# Minibinder variants against an NYN domain-containing protein

The target was an NYN domain-containing protein from Bacteria candidate phyla.

Target sequence: MLAKAITPQNIMNNIAYIDGQNLYYTTKKNNNGKWVIDLARFRVFLKERYGVIKAYYHLGYVDNENEKFYDQIQEAGFILKFREHNSLMRTTKKGNVDTDVVFDIMQSLYKGDIPGKVILISGDGDYKKLVDFLIEVEKFEKILFPARASASSLYKKLTAKYCVALDDHNTMEKIGKKKGGP

Starting binder sequence: GTKEQRIALRGFLLVAMNFKGTPEEIDKQLDAYAAIGDSGAVNWEKMKSSEDMTFALQDEEEKRQ

Structure prediction before any mutation:
Amino acid sequence: MLAKAITPQNIMNNIAYIDGQNLYYTTKKNNNGKWVIDLARFRVFLKERYGVIKAYYHLGYVDNENEKFYDQIQEAGFILKFREHNSLMRTTKKGNVDTDVVFDIMQSLYKGDIPGKVILISGDGDYKKLVDFLIEVEKFEKILFPARASASSLYKKLTAKYCVALDDHNTMEKIGKKKGGP
Amino acid sequence: GTKEQRIALRGFLLVAMNFKGTPEEIDKQLDAYAAIGDSGAVNWEKMKSSEDMTFALQDEEEKRQ
Repeated sequence: MLAKAITPQNIMNNIAYIDGQNLYYTTKKNNNGKWVIDLARFRVFLKERYGVIKAYYHLGYVDNENEKFYDQIQEAGFILKFREHNSLMRTTKKGNVDTDVVFDIMQSLYKGDIPGKVILISGDGDYKKLVDFLIEVEKFEKILFPARASASSLYKKLTAKYCVALDDHNTMEKIGKKKGGP
Repeated sequence: GTKEQRIALRGFLLVAMNFKGTPEEIDKQLDAYAAIGDSGAVNWEKMKSSEDMTFALQDEEEKRQ
């Protein structure tokens, strides 16, 4: 009988956090703008490869000139997170960590809003303490570097268990925009 | 607060606020934040304010003065 076939598989239920400025700047700078991520394919990749059920795309302050870009991000399946004036202005000048992403992750852990683990999309070394903490408390799945060459050397001691580059050839084939159509 | 909530708050102190202290000092700071919130919950608006963090640390040091 097929009774065991009806048992659901374990679902990872991971939450992804994208540093949108790092993703944009790194892919544009390192590839002279030639490598362009397809956000819809990236969202599917996050779900299929890493079991992501929610993906937050962190941005700076709202800029009305970027409305079409914001629409594309939302249509691809990401949840937009804009910088809030009051909470961001109270961050100390001595902090090297972008507080929006770190704060959201820590607040979500506190609220129980991360049933699985965290996936972080950034090569910025300012997240190193966050990553080490999340590994220690068994809430870290992976950091995805937008570009391997631009990833901070602080991450060199991470095993391949915890890091991967999005610009590796096989990954770019899955998440990049199709090459030069007419 | 739950054990998971206290773990997350400790992470916030160490990672977001760059708090440096002995384990005892960290625990004391966590208890202070829990006392500000309801039912042991953290008051996130108080934690976001660097002024509140600074004043709490200064008050502890000023007891020696």

All structures and outcomes here were computed predictions, and binding was never measured.

## Helix 3 of the binder

The first variant, E51W, replaced a glutamate in binder helix 3 with a large aromatic residue. The starting design had no reliable placement on the target, so Glu51 had no contacts to assign. Predicted binding was essentially unchanged. The variant could not be placed with confidence either, and the starting design remained the parent, the best design so far and the base for the next mutation.

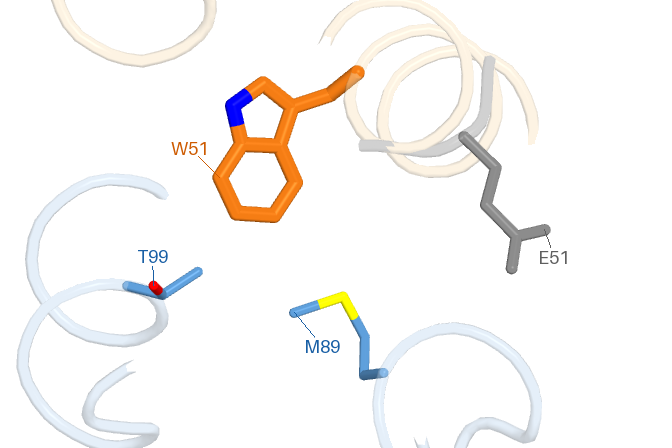
E51W near target Met89 and Thr99, with the old binder laid onto the new pose, the old side chain in gray, the new one in orange and target residues in blue. Here and below, any dashes link polar atoms that lie close in one sampled model; a bond that most other predictions lack is treated as absent in the text.

F55K exchanged a phenylalanine in the same helix, also without assignable contacts, for lysine. This variant was a better predicted binder and became the parent. The complex now had a defined pose, although Lys55 made no consistent contact with the target. Removing a hydrophobic side chain may have disfavored competing arrangements, but the contacts did not explain the gain.

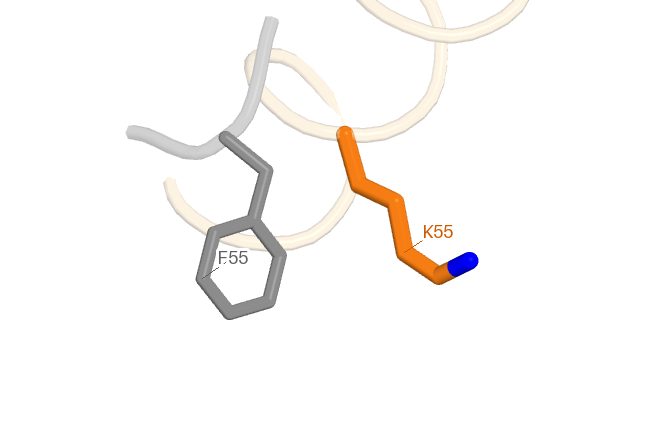
F55K, with no target residue close enough to be drawn.

## The face of helix 1

G11W put tryptophan into binder helix 1, where Gly11 had just grazed target Met106 and Phe133. The mutation was predicted to destabilize the complex severely. The binder lost its defined placement, probably because an indole ring could not fit where the helix lay so close to the target.

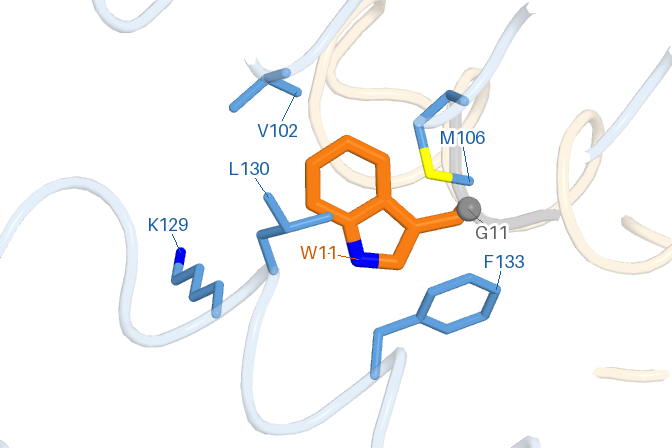
G11W with target Val102, Met106, Lys129, Leu130 and Phe133.

Binder Gln5, earlier in that helix, rested against target Tyr110, and Q5M swapped its amide for a thioether. The variant was expected to be a much weaker binder. No reliable pose remained. Methionine is close to glutamine in length, so the polar tip may have mattered, though the parent's contacts showed no hydrogen bond to support that idea.

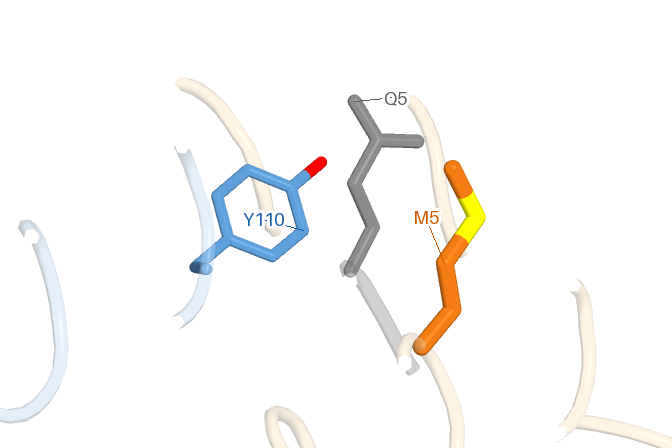
Q5M beside target Tyr110.

G11L placed leucine at the glycine that brushed target Met106 and Phe133. The result was a far poorer predicted binder than the parent. Its position on the target was uncertain, suggesting that a medium-sized aliphatic group was also too bulky, however well its chemistry matched these hydrophobic neighbors.

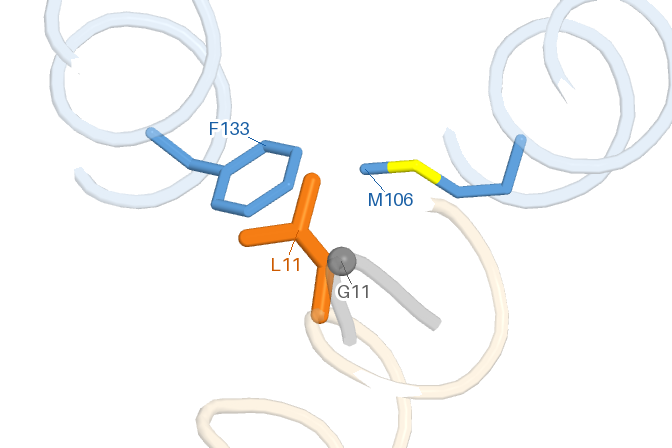
G11L laid onto the parent's pose, with target Met106 and Phe133.

The next variant combined G11K with S49V. Binder Gly11 lay at the edge of contact with target Met106 and Phe133, while Ser49, in a binder loop, lightly touched target Leu88. Together the mutations were predicted to destabilize the complex greatly, and no dependable pose emerged. A long, charged side chain at position 11 was the likelier cause, given the earlier results there, but the effect of S49V could not be separated.

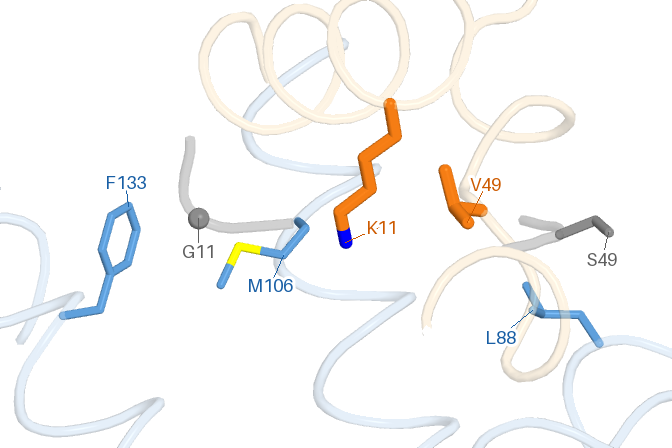
G11K and S49V laid onto the parent's pose, with target Leu88, Met106 and Phe133.

G11V introduced a short, branched side chain where the glycine skimmed target Met106 and Phe133. This variant was expected to be a far weaker binder, and it could not be placed reliably. With even valine rejected, the simplest reading was that glycine's lack of a side chain let helix 1 approach the target closely.

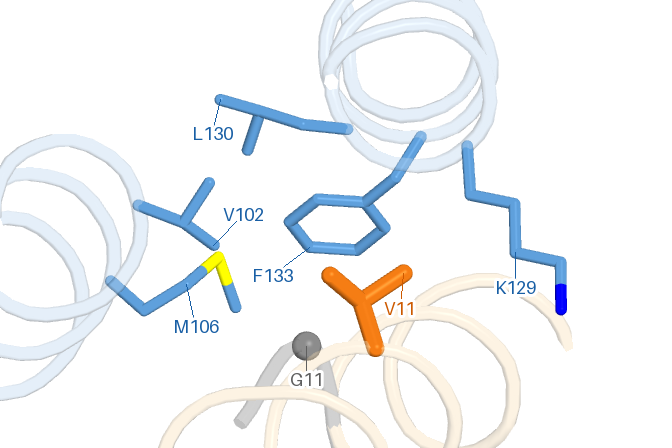
G11V among target Val102, Met106, Lys129, Leu130 and Phe133.

Binder Leu9 lay against target Tyr110, and L9F made it aromatic. The mutation gave a much poorer predicted binder. There was no trustworthy pose in which to look for ring stacking. The larger, more rigid phenylalanine may simply not have fitted the space that leucine occupied.

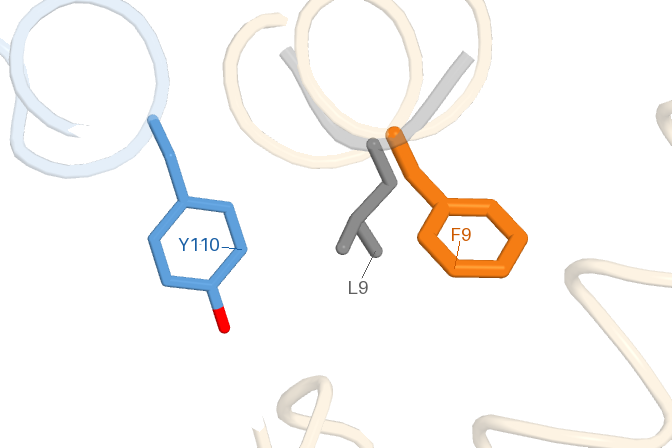
L9F next to target Tyr110.

L9F was then paired with V15M. In the parent, Leu9 contacted target Tyr110, and Val15 nestled among target Val102, Met106, Lys129, Leu130 and Phe133. The pair was predicted to be strongly destabilizing to the complex and left the binding mode unresolved. Methionine may have overfilled the valine's pocket, but L9F alone had been similarly harmful, so V15M could not be judged.

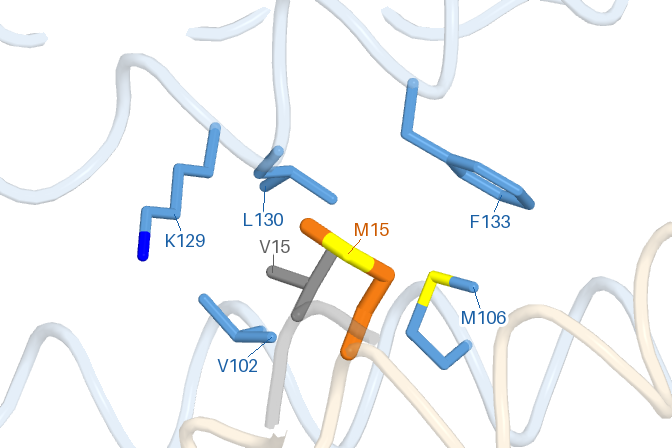
V15M with target Val102, Met106, Lys129, Leu130 and Phe133.

## Around target Tyr110 and Phe103

Q5F and K20D were made together. Binder Gln5 leaned on target Tyr110, and Lys20, in the loop after helix 1, sat near the like charge of target Lys129. The variant was expected to be a much stronger binder, and both mutations joined F55K in the parent.

Phe5 packed against Tyr110, while Asp20 had no persistent target contact. The pose shifted, so that binder Glu4 met Tyr110, Asp38 hydrogen-bonded to it, and Ala8 moved from target Leu109 to Met106. Binder Ile7 lost its contact with Val137, as did Leu9 with Tyr110. Aromatic packing and relief of charge repulsion were both plausible contributors, and this variant could not distinguish them.

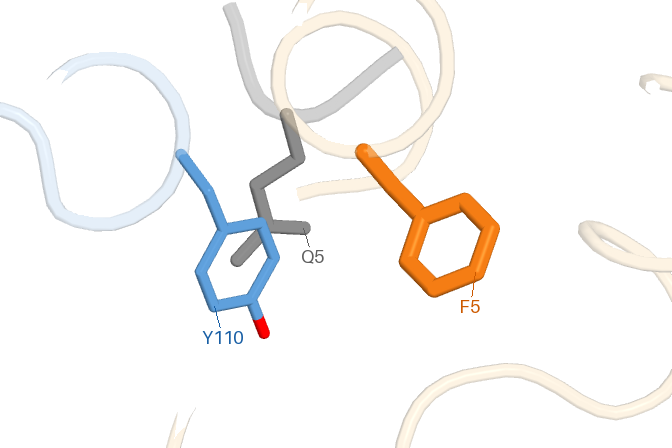
Q5F beside target Tyr110.

F5Q returned the phenylalanine on target Tyr110 to glutamine while keeping Asp20. It produced a far poorer predicted binder. Gln5 still reached Tyr110, but binder Glu4 and Asp38 lost their contacts with that residue, and Ala8 moved back from target Met106 to Leu109. Phe5 therefore mattered in this parent, perhaps by holding the shifted pose.

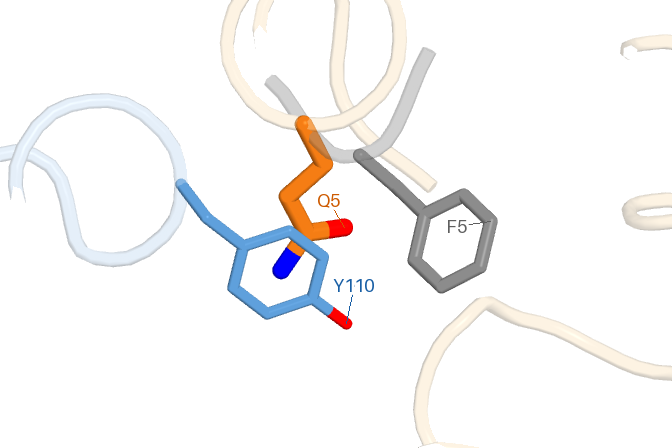
F5Q with target Tyr110.

E4Q removed the charge from binder Glu4, which lay against target Tyr110, with little change in shape. The mutation was predicted to destabilize the complex sharply. The pose became uncertain, which the parent's contacts did not explain, since Glu4 formed no salt bridge with the target. A negative charge near the start of a helix can stabilize it and may have done so here.

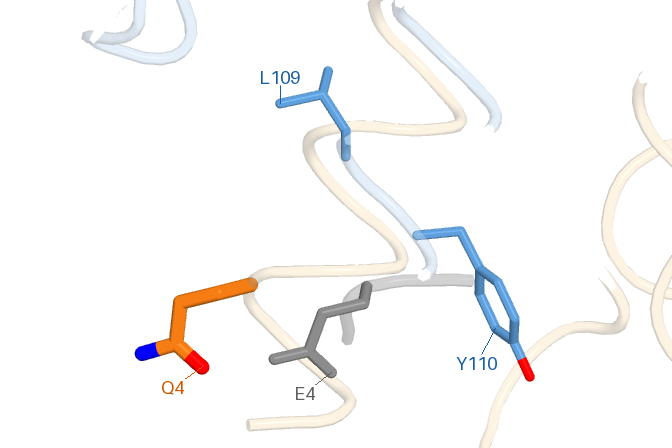
E4Q laid onto the parent's pose, with target Leu109 and Tyr110.

F12M replaced the helix 1 ring that rested on target Phe103 with a flexible side chain. The variant was expected to be a weaker binder. Met12 touched both Phe103 and Met106, binder Ile7 regained target Val137, and binder Glu45 gained a backbone hydrogen bond to Gln107. Meanwhile, binder Ala8 traded Met106 for Leu109, and Glu4 and Asp38 let go of Tyr110. The new contacts may not have made up for the loss of ring-to-ring packing.

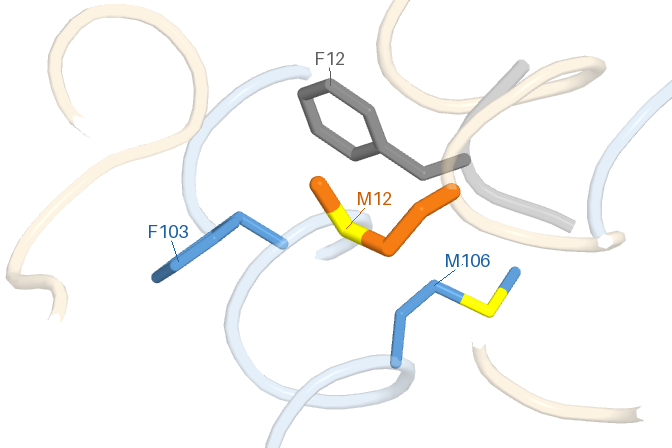
F12M with target Phe103 and Met106.

G37I added a branched hydrophobic side chain to binder helix 2, where Gly37 had made no lasting target contact. This mutation was predicted to stabilize the complex and was carried forward. Ile37 only grazed target Tyr110, but binder Ile7 now met Val137, Phe12 reached Met106, and Ala8 moved from Met106 to Leu109. Binder Glu4 and Asp38 again lost Tyr110, so those contacts were evidently dispensable. The benefit may have come from better seating of helix 1, or from a firmer helix 2 without its flexible glycine.

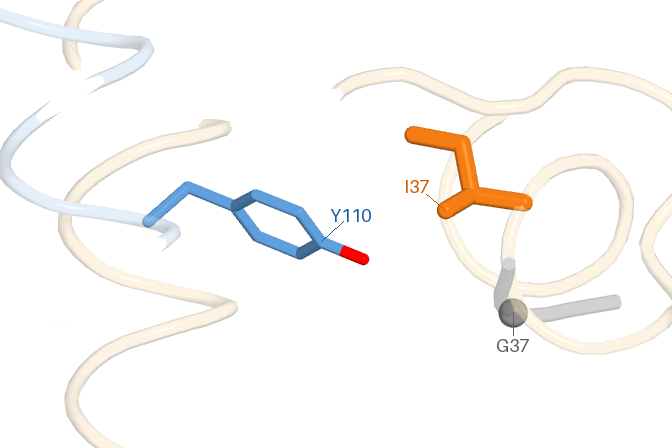
G37I near target Tyr110.

A16F enlarged a helix 1 alanine that made only marginal contact with target Val102. The outcome was a much poorer predicted binder. Phe16 reached target Thr99, but binder Phe12 lost Met106, and the backbone hydrogen bond from binder Leu14 to target Lys129 disappeared. The ring probably wedged this end of the helix away from the surface.

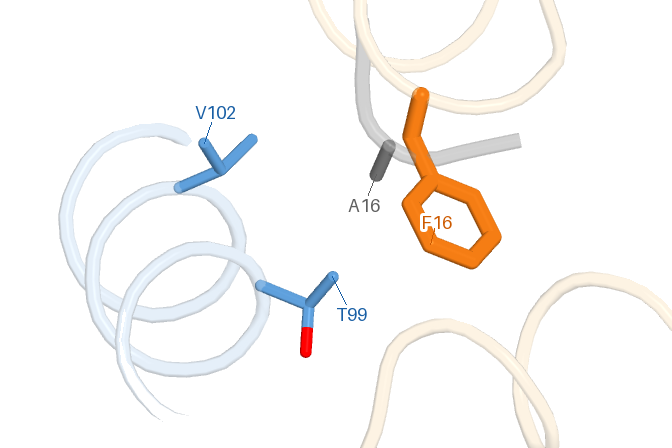
A16F with target Thr99 and Val102.

M47Q and S49A altered the binder loop before helix 3. Met47 had packed against target Phe103 and formed a backbone hydrogen bond to Gln107, while Ser49 only brushed Phe103. The double mutant was expected to be a far weaker binder, and its placement was unreliable. Putting a polar amide against Phe103 seemed the more likely cause, although neither mutation was tested alone.

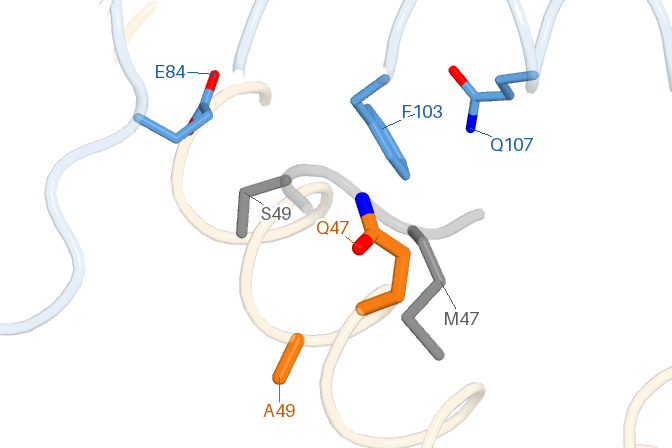
M47Q and S49A laid onto the parent's pose, with target Glu84, Phe103 and Gln107.

F5Q was also made in the parent carrying Ile37, where Phe5 still rested on target Tyr110. The variant was a better predicted binder and became the new parent. Gln5 kept the contact with Tyr110, and binder Ile37 now packed properly against that ring. The same mutation had been very costly with glycine at position 37. Phe5 and Ile37 may have been alternative ways to cover the tyrosine, with the slimmer glutamine leaving room for isoleucine to settle.

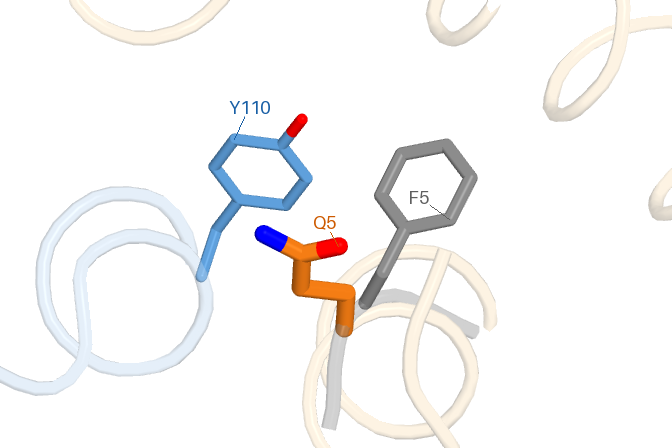
F5Q next to target Tyr110.

## The target loop at Arg83 and Glu84

K48R and E51R introduced arginines in the binder loop and helix 3. Lys48 had lightly touched target Glu84 and Phe103, and Glu51 had formed a salt bridge with target Arg83. Predicted binding stayed about the same, and the parent was retained. Arg48 packed against Glu84 and formed a salt bridge with it, whereas Arg51 lost the bridge to Arg83 and merely skimmed target Asn86 and Met89. The gain and the loss may have cancelled.

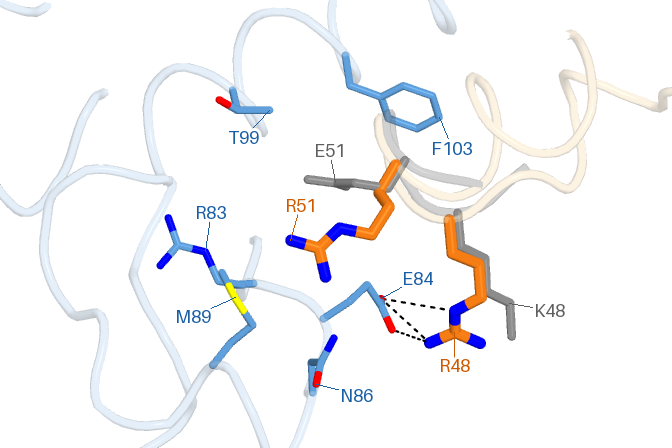
K48R and E51R with target Arg83, Glu84, Asn86, Met89, Thr99 and Phe103.

## The whole interface

The best design overall carried K20D, G37I and F55K, with position 5 back at its original glutamine. It was a far better predicted binder than the start, and its interface was modelled with confidence.

Final binder sequence: GTKEQRIALRGFLLVAMNFDGTPEEIDKQLDAYAAIIDSGAVNWEKMKSSEDMTKALQDEEEKRQ

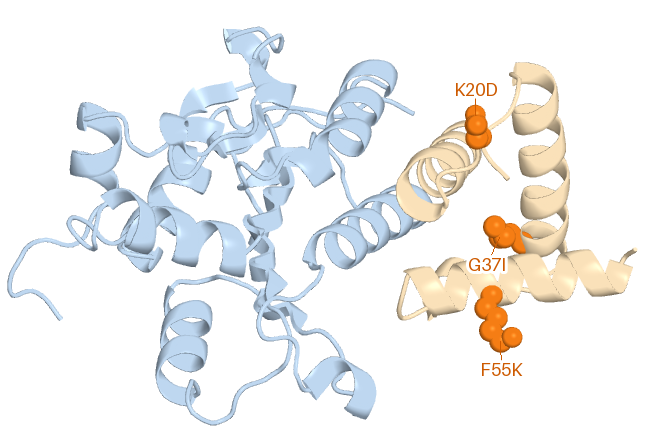
The final complex, with the target in pale blue, the binder in pale orange and side chains that differ from the start as orange spheres.

The predictions favored a binder that laid helix 1 closely along the target's largely hydrophobic helical surface. This called for glycine at position 11, a small residue at 16 and an aromatic ring at 12 against target Phe103 and Met106. Binder Val15 filled the pocket lined by Val102, Met106, Lys129, Leu130 and Phe133, while Ile7 and Ala8 covered target Val137 and Leu109. At the polar rim, binder Arg10 lay on Phe133 and paired with Glu136, and Asn18 and the Leu14 backbone hydrogen-bonded to target Lys129.

Target Tyr110 was best served by binder Gln5 together with a hydrophobic Ile37, alongside Ala8, Trp44 and Glu45. Binder Trp44, Met47, Ser50 and Met53 gathered around target Phe103, the loop made backbone hydrogen bonds to target Gln107, and binder Glu51 paired with Arg83. Many of these residues were never varied alone, so their roles rested on modelled contacts.

The predictions disfavored added bulk at binder positions 9, 11 and 16, methionine at 5 or 12, and glutamine in place of Glu4. Less certainly, they argued against a polar residue at 47 and a positive charge at 20 near target Lys129. They also favored choosing positions 5 and 37 together, since the preferred side chain at 5 depended on the residue at 37.